# Tuning a nanobody against a head-tail adaptor protein

The target is a head-tail adaptor protein from Burkholderiales.

Target sequence: MRLYGTSKLAKFAEAHPSSRGPLATWQLEVEEATWSGPDAVRARYLTAVVEPIRVVFNIKDLYKIDVTTRFERGVLLVENVWAVTLAPALRRSANSAAMGSRA

Starting nanobody, numbered sequentially along the chain: QVQLQESGGGLVQPGGSLRLSCSASGSIDDDDRVGWYRQALGKQRELVANIVDDIFIDYIDSVKGRFTISRDNAKNMVYLQMNSLKPEDTAVYFCNAEVYEAEGPPGIVDYWGQGTQVTVSS

Predicted complex (target, then binder):
């Protein structure tokens, strides 16, 4: 598969050095894989949450990788990477200058 | 820290065209999602288009075939070419970047521009 969004893996590994090995192993396997659809992913990654165009991979029960999938194009996009212990703050807005914030 | 600034809005007749530009200051990676949202008076902000690299491109159904998003990563620029404009396209258009930050709580941080007004009127 062609894997996009790998800068997110690199940034996470710099901030969480113990993740470097496990994430590198996952990235290599994805890049070597020839998955034709969601069932191929389920067969290899039994703990993954697999949807038609989305997969959340579980890496050693320590890390999660949220991925957009386009199996017909042979491509995957890393959307987010987090540690299970830090999960609750996955998305936020940095500025309120545009259109005022809504709580 | 990322700052976004939109330009290219204005008044145009139905069937006309506009090109919106967004300049980014700061670090946005090619694989960070960037795009355009719009907000009409009295409505909530809605996605118009987004792009990751040059591979993952999404549009809302109402603009497909009329609008084209593009990105120049070397110049830190995002563009929205708007053709065949309709009165219902009248809104403030906002540039957005979904930047991955690995420190603090890891996650996606949304950055927004100030917005540019697009008015489609006879």
């Amino acid at each position: 598969m062609r894997l996009y969004g790998t800068s997110k893996l690199a940034k996470f590994a710099e901030a969480h050095p113990s993740s470097r090995g496990p994430l590198a192993t996952w990235q290599l396997e994805v890049e070597e894989a020839t998955w034709s659809g969601p069932d191929a992913v389920r067969a290899r990654y039994l703990t993954a949450v697999v949807e038609p165009i989305r997969v959340v991979f579980n890496i050693k029960d320590l890390y999660k990788i949220d991925v957009t999938t386009r199996f017909e194009r042979g491509v995957l996009l890393v959307e987010n990477v987090w540690a299970v212990t830090l999960a609750p703050a996955l998305r936020r807005s940095a500025n309120s200058a545009a259109m005022g914030s809504r709580a | 820290q990322v700052q976004l600034q939109e330009s290219g809005g204005g008044l145009v007749q139905p069937g006309g065209s506009l090109r919106l530009s967004c300049s980014a200051s700061g670090s946005i990676d090619d694989d960070d999602r960037v795009g355009w949202y719009r907000q009409a008076l009295g409505k909530q902000r809605e996605l118009v288009a987004n792009i990751v690299d040059d591979i993952f491109i999404d549009y809302i159904d109402s603009v497909k075939g009329r609008f084209t998003i593009s990105r120049d990563n070397a110049k830190n620029m995002v563009y929205l070419q708007m053709n065949s404009l309709k009165p219902e396209d009248t809104a403030v258009y906002f540039c957005n970047a979904e930047v991955y930050e690995a420190e603090g709580p890891p996650g996606i941080v949304d950055y927004w521009g100030q917005g540019t007004q697009v008015t489609v009127s006879s």

The structures and binding effects described here may be plausible, but all are computed and none is measured.

Step 1. Y100W, G107S, V109F and D110Q, all in the binder's CDR3, are together predicted to diminish binding. The binder's Tyr100 lies against target Lys8, Lys11, Asn80 and Val81 and hydrogen-bonds to the Val81 backbone. Tryptophan adds contact with target Phe12 but bonds to Asn80 instead. Neutral Gln110 cannot keep the aspartate's salt bridge to target Arg91, while Ser107 and Phe109 add nothing new. Either lost polar interaction could contribute, and the starting nanobody remains the best design so far.

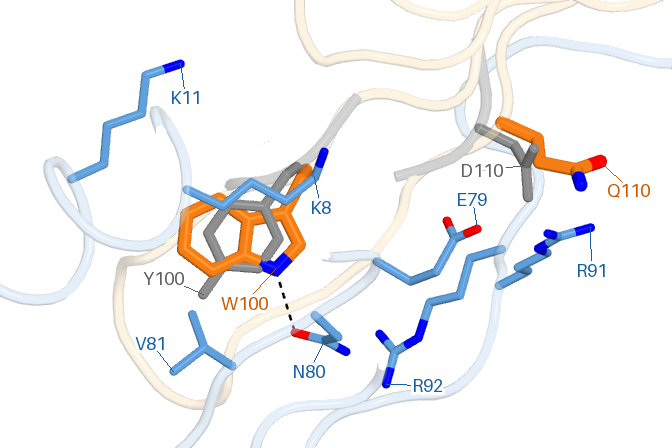
Y100W and D110Q near target Lys11, Val81 and Arg91, with old side chains in gray, new ones in orange and target residues in blue. These views use one predicted model apiece and draw its polar contacts as dashes; the text counts only contacts that most of the models share.

Step 2. With D31S in CDR1, V52I in CDR2 and G107E in CDR3, predicted binding is sharply reduced. The binder's Asp31 hydrogen-bonds to the backbone of target Gly5, Thr6 and Ser7, at the start of a helix, where exposed amide groups suit a carboxylate. Serine loses these bonds, and the binder's Asp29 also loses its salt bridge to target Lys11. Ile52 touches target Leu77 as valine does, and a new salt bridge from Glu107 to target Arg92 evidently does not compensate.

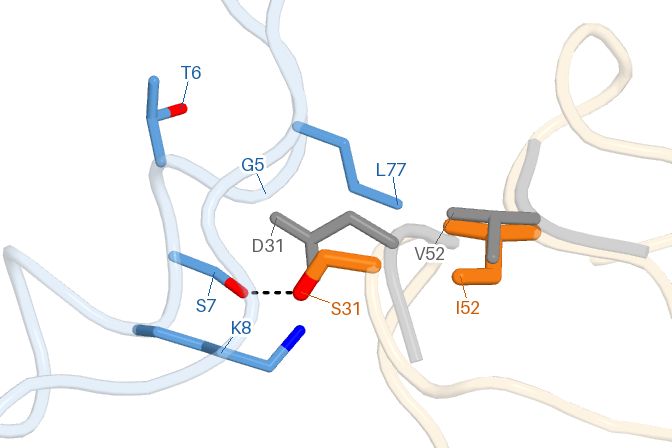
D31S and V52I with target Gly5, Thr6, Ser7 and Leu77.

Step 3. F56A, P105V and G107N are predicted to diminish binding. Phe56, in the binder's CDR2, covers Tyr4, Val75 and Leu77, a hydrophobic patch on the target's strands. Alanine is too small to do so and makes only a backbone hydrogen bond to target Arg73. Val105 gains target Leu86 and Asn107 meets target Asn80, but these probably cannot replace a buried ring.

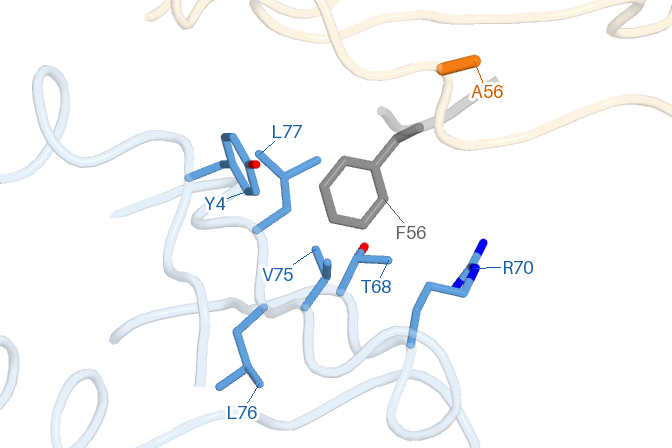
F56A with target Tyr4, Val75 and Leu77.

Step 4. Predicted binding is greatly reduced by Y100Q, P105L and G107V. The variant cannot be placed reliably on the target, so there are no new contacts to read. Removing the binder's Tyr100 ring from target Lys8 and Lys11 is a plausible cause, though two other CDR3 residues change with it.

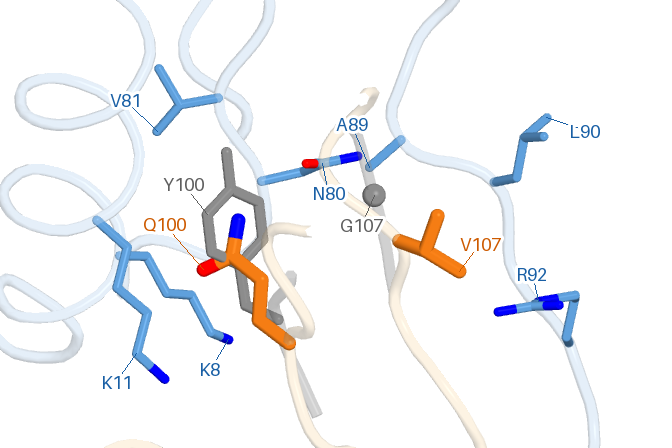
Y100Q and G107V with target Lys8, Lys11, Val81 and Ala89.

Step 5. D58N, A102S and I108L are predicted to boost binding. In CDR2, Asp58 only grazes target Arg70, whereas neutral Asn58 rests against Ala103, the target's last residue. Ser102 keeps alanine's contact with target Lys11, and Leu108 gives up isoleucine's backbone hydrogen bonds to target Leu90 and Arg92. With so much lost, the contacts do not readily explain the gain. All three substitutions carry forward in the best design so far.

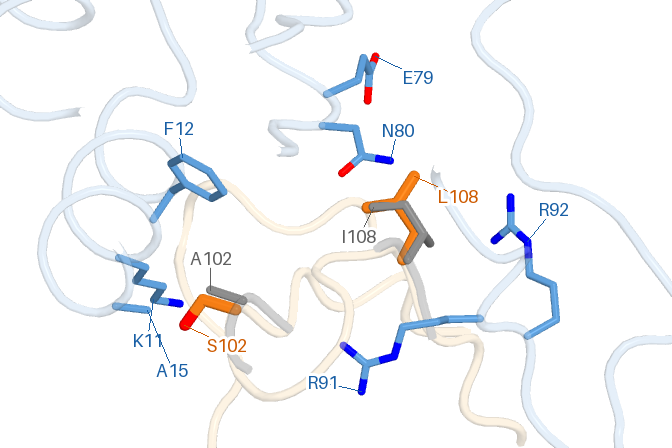
I108L and A102S with target Lys11, Asn80, Arg91 and Arg92.

Step 6. After I55Q, N58V and Y100Q, predicted binding is much reduced. Gln55 and Val58 preserve their predecessors' contacts with the target. Gln100, however, loses the hold on target Lys11 and the bond to the Val81 backbone, touching Lys8 and bonding to Asn80 instead. Neighboring binder residues also let go of target Lys11 and Phe12, suggesting that the tyrosine helps seat this part of CDR3.

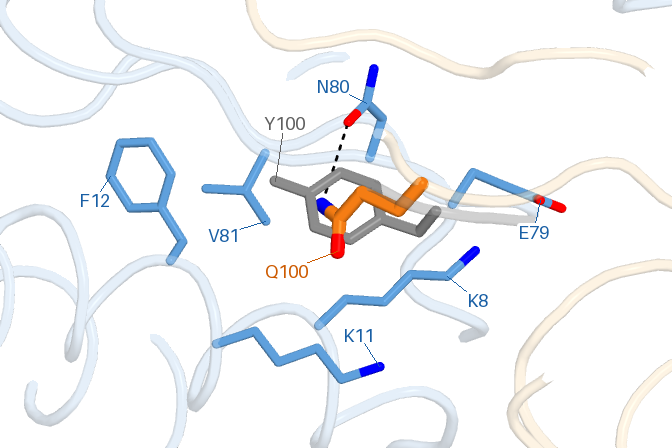
Y100Q with target Lys8, Lys11, Asn80 and Val81.

Step 7. Predicted binding is improved by S102P, G107S and D110N. Where Ser102 touches only target Lys11, proline also reaches Phe12 and Ala15. Its rigid, nonpolar ring plausibly suits this helix face and may steady the loop. Ser107 makes only glancing contacts, and Asn110 no lasting ones. The binder also shifts, and its Asn58 gains a hydrogen bond to the backbone of target Ser101, so proline cannot take sole credit. All three substitutions are kept.

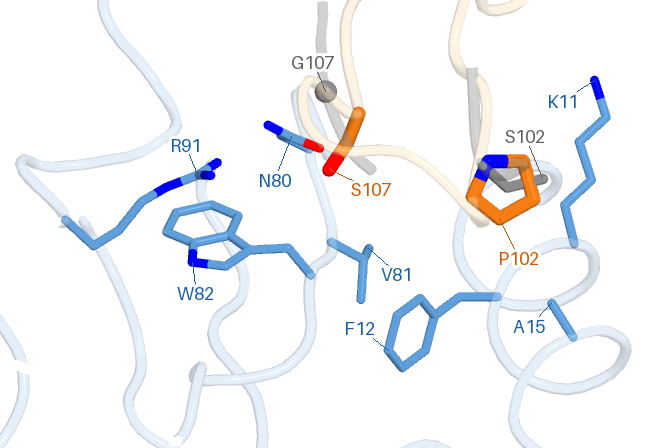
S102P and G107S with target Lys11, Phe12, Ala15 and Trp82.

Step 8. The combination of D29E, D31T and I55Y is predicted to diminish binding. Glu29 retains the salt bridge to target Lys11 but loses aspartate's hydrogen bond to Ser7. Thr31 still bonds to target Ser7 but no longer to its backbone. Tyr55, like isoleucine, touches only target Tyr4 here. The weaker hydrogen bonding in CDR1 is the likeliest cost.

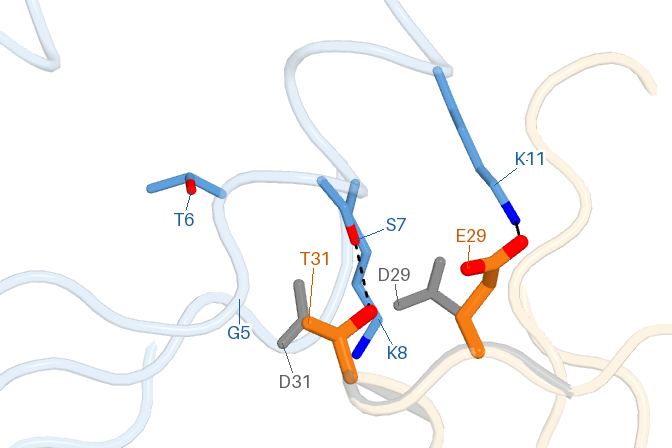
D31T and D29E with target Gly5, Ser7, Lys8 and Lys11.

Step 9. F56L, N58D and Y100F leave predicted binding sharply reduced. Leu56 touches target Arg70 and Leu77 but uncovers Tyr4 and Val75. Asp58 loses the bond to the target's Ser101 backbone and the contact with Arg102. Phe100 keeps the ring contacts and adds target Phe12, but has no hydroxyl to offer the Val81 backbone. Each substitution looks conservative, yet each removes something specific.

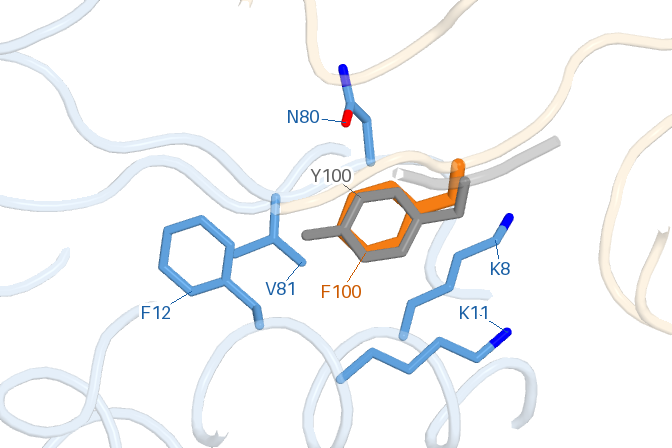
Y100F with target Lys8, Lys11, Phe12 and Val81.

Step 10. D53V, N58D, Y100F and L108S are predicted to diminish binding greatly. Val53 gains contact with target Tyr4, where aspartate has no steady partner. Meanwhile, Asp58 leaves target Ser101, Arg102 and Ala103, Phe100 again lacks the bond to target Val81, and the small Ser108 hardly reaches target Asn80. The binder's Phe56 is intact this time, so the other substitutions can do considerable damage without F56L.

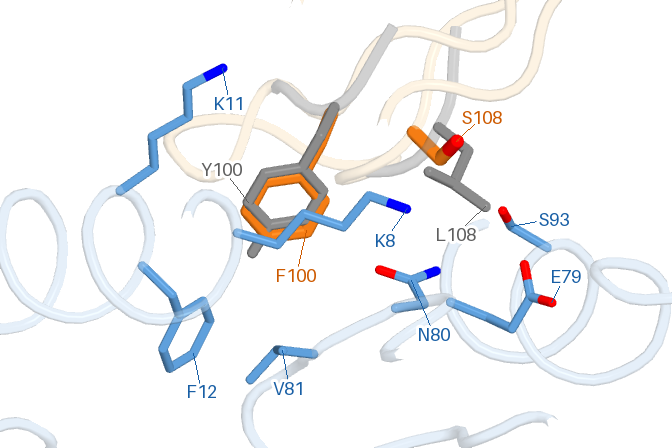
Y100F and L108S with target Lys11, Asn80 and Val81.

Step 11. With D29S, D31L and E103H, predicted binding is heavily reduced. Neither Ser29 nor Leu31 holds any steady contact, so the aspartates' interactions with target Gly5, Ser7, Lys8 and Lys11 vanish and the binder shifts. Leucine's side chain cannot accept hydrogen bonds from the start of a helix. His103 touches target Ala15 just as glutamate does, which points to CDR1 as the likely source of the loss.

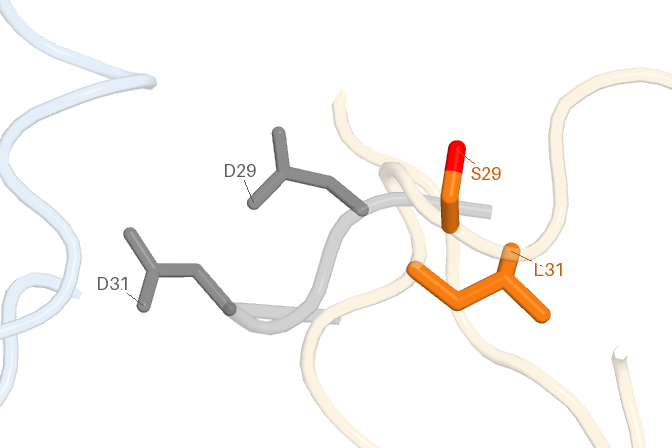
D31L and D29S, with the old binder laid onto the new pose and no target residue near enough to be drawn.

Step 12. A large reduction in predicted binding follows D32N, Y100L and L108R. No dependable binding arrangement emerges, so any explanation is tentative. The binder's Asp32 only brushes target Lys8 beforehand. More is probably at stake in removing the ring and hydroxyl of Tyr100, or in putting a long, charged arginine where Leu108 meets target Asn80.

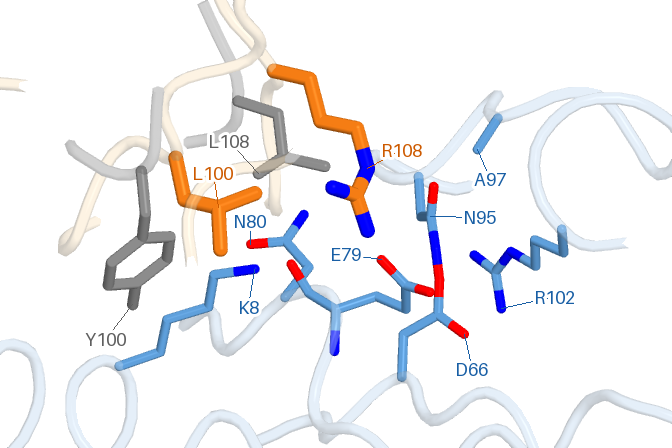
Y100L and L108R, laid onto the earlier design's pose, with target Lys8, Glu79 and Asn80.

Step 13. N58D, P102A and L108S are predicted to diminish binding markedly. Asp58 forms a salt bridge with target Arg70 but loses Ser101 and Arg102. Ala102 keeps target Lys11 and gains a backbone hydrogen bond to His16, yet gives up Phe12 and Ala15. Ser108 withdraws from target Asn80. The new polar interactions apparently do not repay the lost close fit.

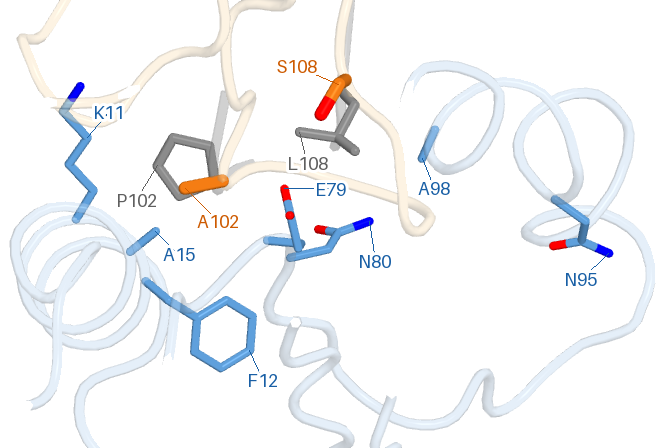
P102A and L108S with target Lys11, Phe12, Ala15 and Asn80.

Step 14. For D31M, N58V and P102N, predicted binding is strongly reduced. The variant's position on the target is too uncertain to interpret. Three separate sites are disturbed at once: the binder's Asp31 at the helix start, Asn58 at the target's C-terminal end and Pro102 on the helix face. Neither methionine nor valine has a side chain suited to replacing the original hydrogen bonds.

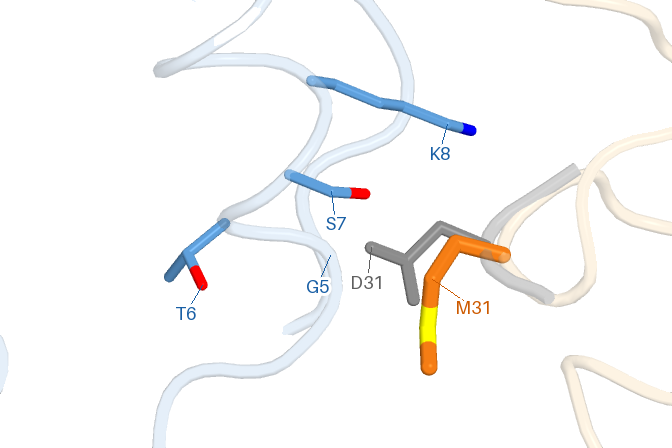
D31M with target Gly5, Thr6, Ser7 and Lys8.

Step 15. D29T, D53N, I55Y and E103G are predicted to boost binding. Tyr55 now hydrogen-bonds to target Arg2 and lies across Tyr4, Arg73 and Val75, where isoleucine touches only Tyr4. The binder's Phe56 extends to target Thr68, Arg70 and Leu76, and Asn53 skims target Tyr4. This broader coverage plausibly outweighs losing Asp29's salt bridge to target Lys11 and Glu103's contact with target Ala15. Tyr55 makes none of these extra contacts in step 8, so its value seems to depend on its neighbors. All four substitutions join the best design so far.

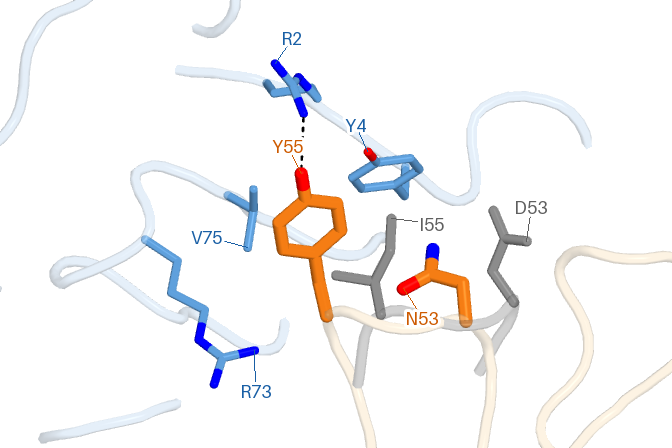
I55Y and D53N with target Arg2, Tyr4, Arg73 and Val75, the old binder laid onto the new pose.

Step 16. Predicted binding is reduced with T29P, Y55I and Y100F. Pro29, like threonine, scarcely meets the target. Ile55 gains a backbone bond to target Arg73 but loses Arg2 and Val75, and Phe100 once more forfeits the bond to target Val81. The binder's Asp31 also loses bonds to the target backbone, and a new salt bridge from its Asp32 to target Lys8 appears insufficient to compensate.

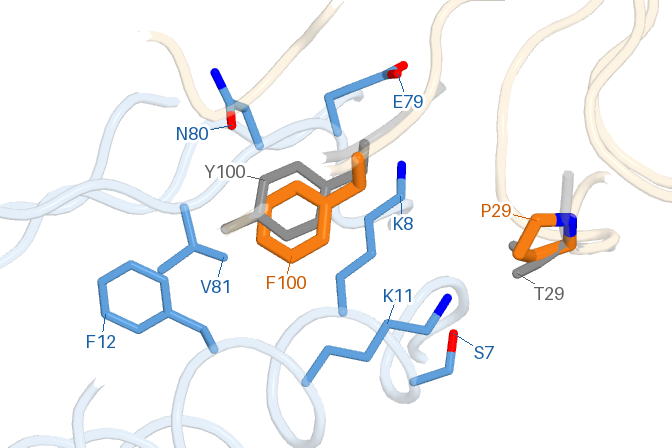
Y100F and T29P with target Ser7, Lys8, Lys11 and Val81.

Step 17. R33H, V52F and Y100D are predicted to diminish binding severely. In CDR1, His33 trades arginine's salt bridge to target Glu79 for a hydrogen bond and loses contact with target Arg102. Phe52 adds target Tyr4 to its Leu77 contact. Asp100 holds only target Lys11, and the binder shifts. Aspartate forms no salt bridge with the nearby target lysines, which suggests that their long side chains are better served here by a ring.

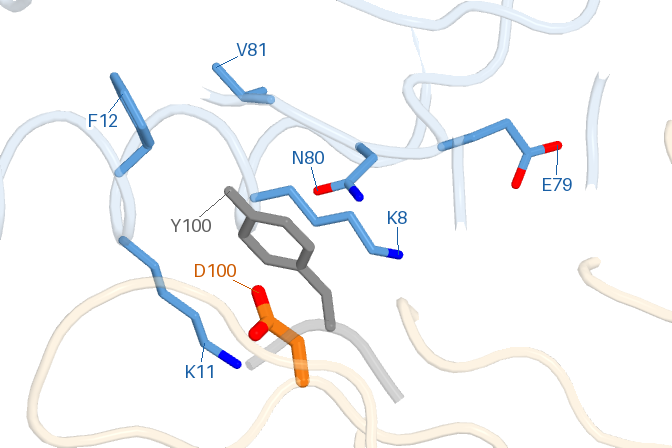
Y100D with target Lys8, Lys11, Asn80 and Val81.

Step 18. With D32E, Y55L, N58D and P102H, predicted binding is greatly reduced. Glu32 finds no steady partner, Leu55 loses target Arg2 and Val75, and His102 loses target Phe12. Asn58 hydrogen-bonds to target Arg70 and the Arg102 backbone, whereas aspartate forms a salt bridge to Arg70 but leaves Arg102. The binder shifts, and several of these losses probably add up.

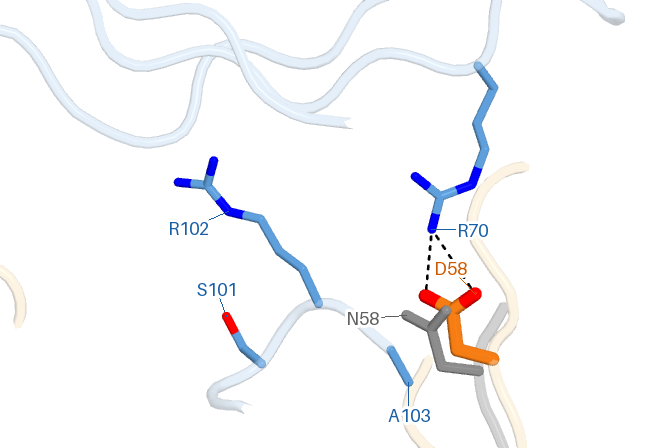
N58D with target Arg70, Ser101, Arg102 and Ala103.

The best design overall comes from step 15. It carries D29T, D53N, I55Y, D58N, A102P, E103G, G107S, I108L and D110N. Its predicted binding is greatly improved over the start, and its interface is modelled with confidence.

Final sequence: QVQLQESGGGLVQPGGSLRLSCSASGSITDDDRVGWYRQALGKQRELVANIVNDYFINYIDSVKGRFTISRDNAKNMVYLQMNSLKPEDTAVYFCNAEVYEPGGPPSLVNYWGQGTQVTVSS

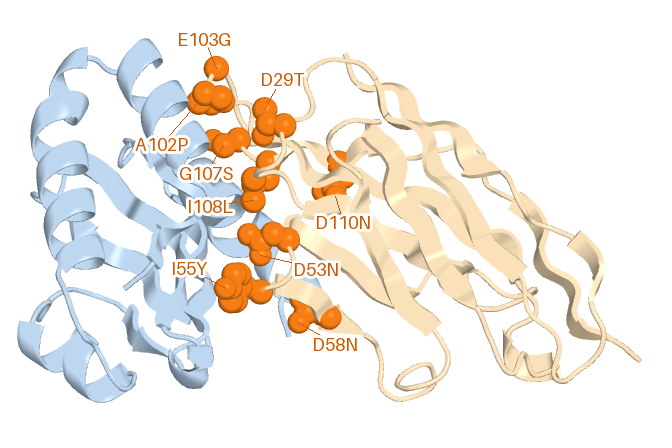
The final complex, with the target in pale blue, the binder in pale orange and side chains that differ from the start as orange spheres.

What does this target want from a binder? Substitutions are only tested in groups, so preferences at single positions are inferences. On the target's first helix, the predictions favor binder Asp31 to accept hydrogen bonds from Gly5, Thr6 and Ser7, and Pro102 to sit against Lys11 and Phe12. They favor tyrosine at binder position 100, with its ring against target Lys8 and Lys11 and its hydroxyl available to the Val81 backbone. Every variant replacing Asp31 or Tyr100 has reduced predicted binding.

On the target's strands, the predictions favor aromatic binder residues, Tyr55 and Phe56, over Tyr4, Val75 and Leu77, with binder Val52 alongside. They also favor binder Arg33 paired with target Glu79, Leu108 against target Asn80, and neutral Asn58 bonding to target Arg70 and the backbone near the C-terminus.

The changes to avoid, by these predictions, are shrinking the aromatic side chains, removing the tyrosine hydroxyls, making binder position 31 hydrophobic and returning position 58 to aspartate, even when that offers a salt bridge. The starting contacts with target Arg91, Arg92 and Ala94 appear dispensable, since the design with the best predicted binding does without them.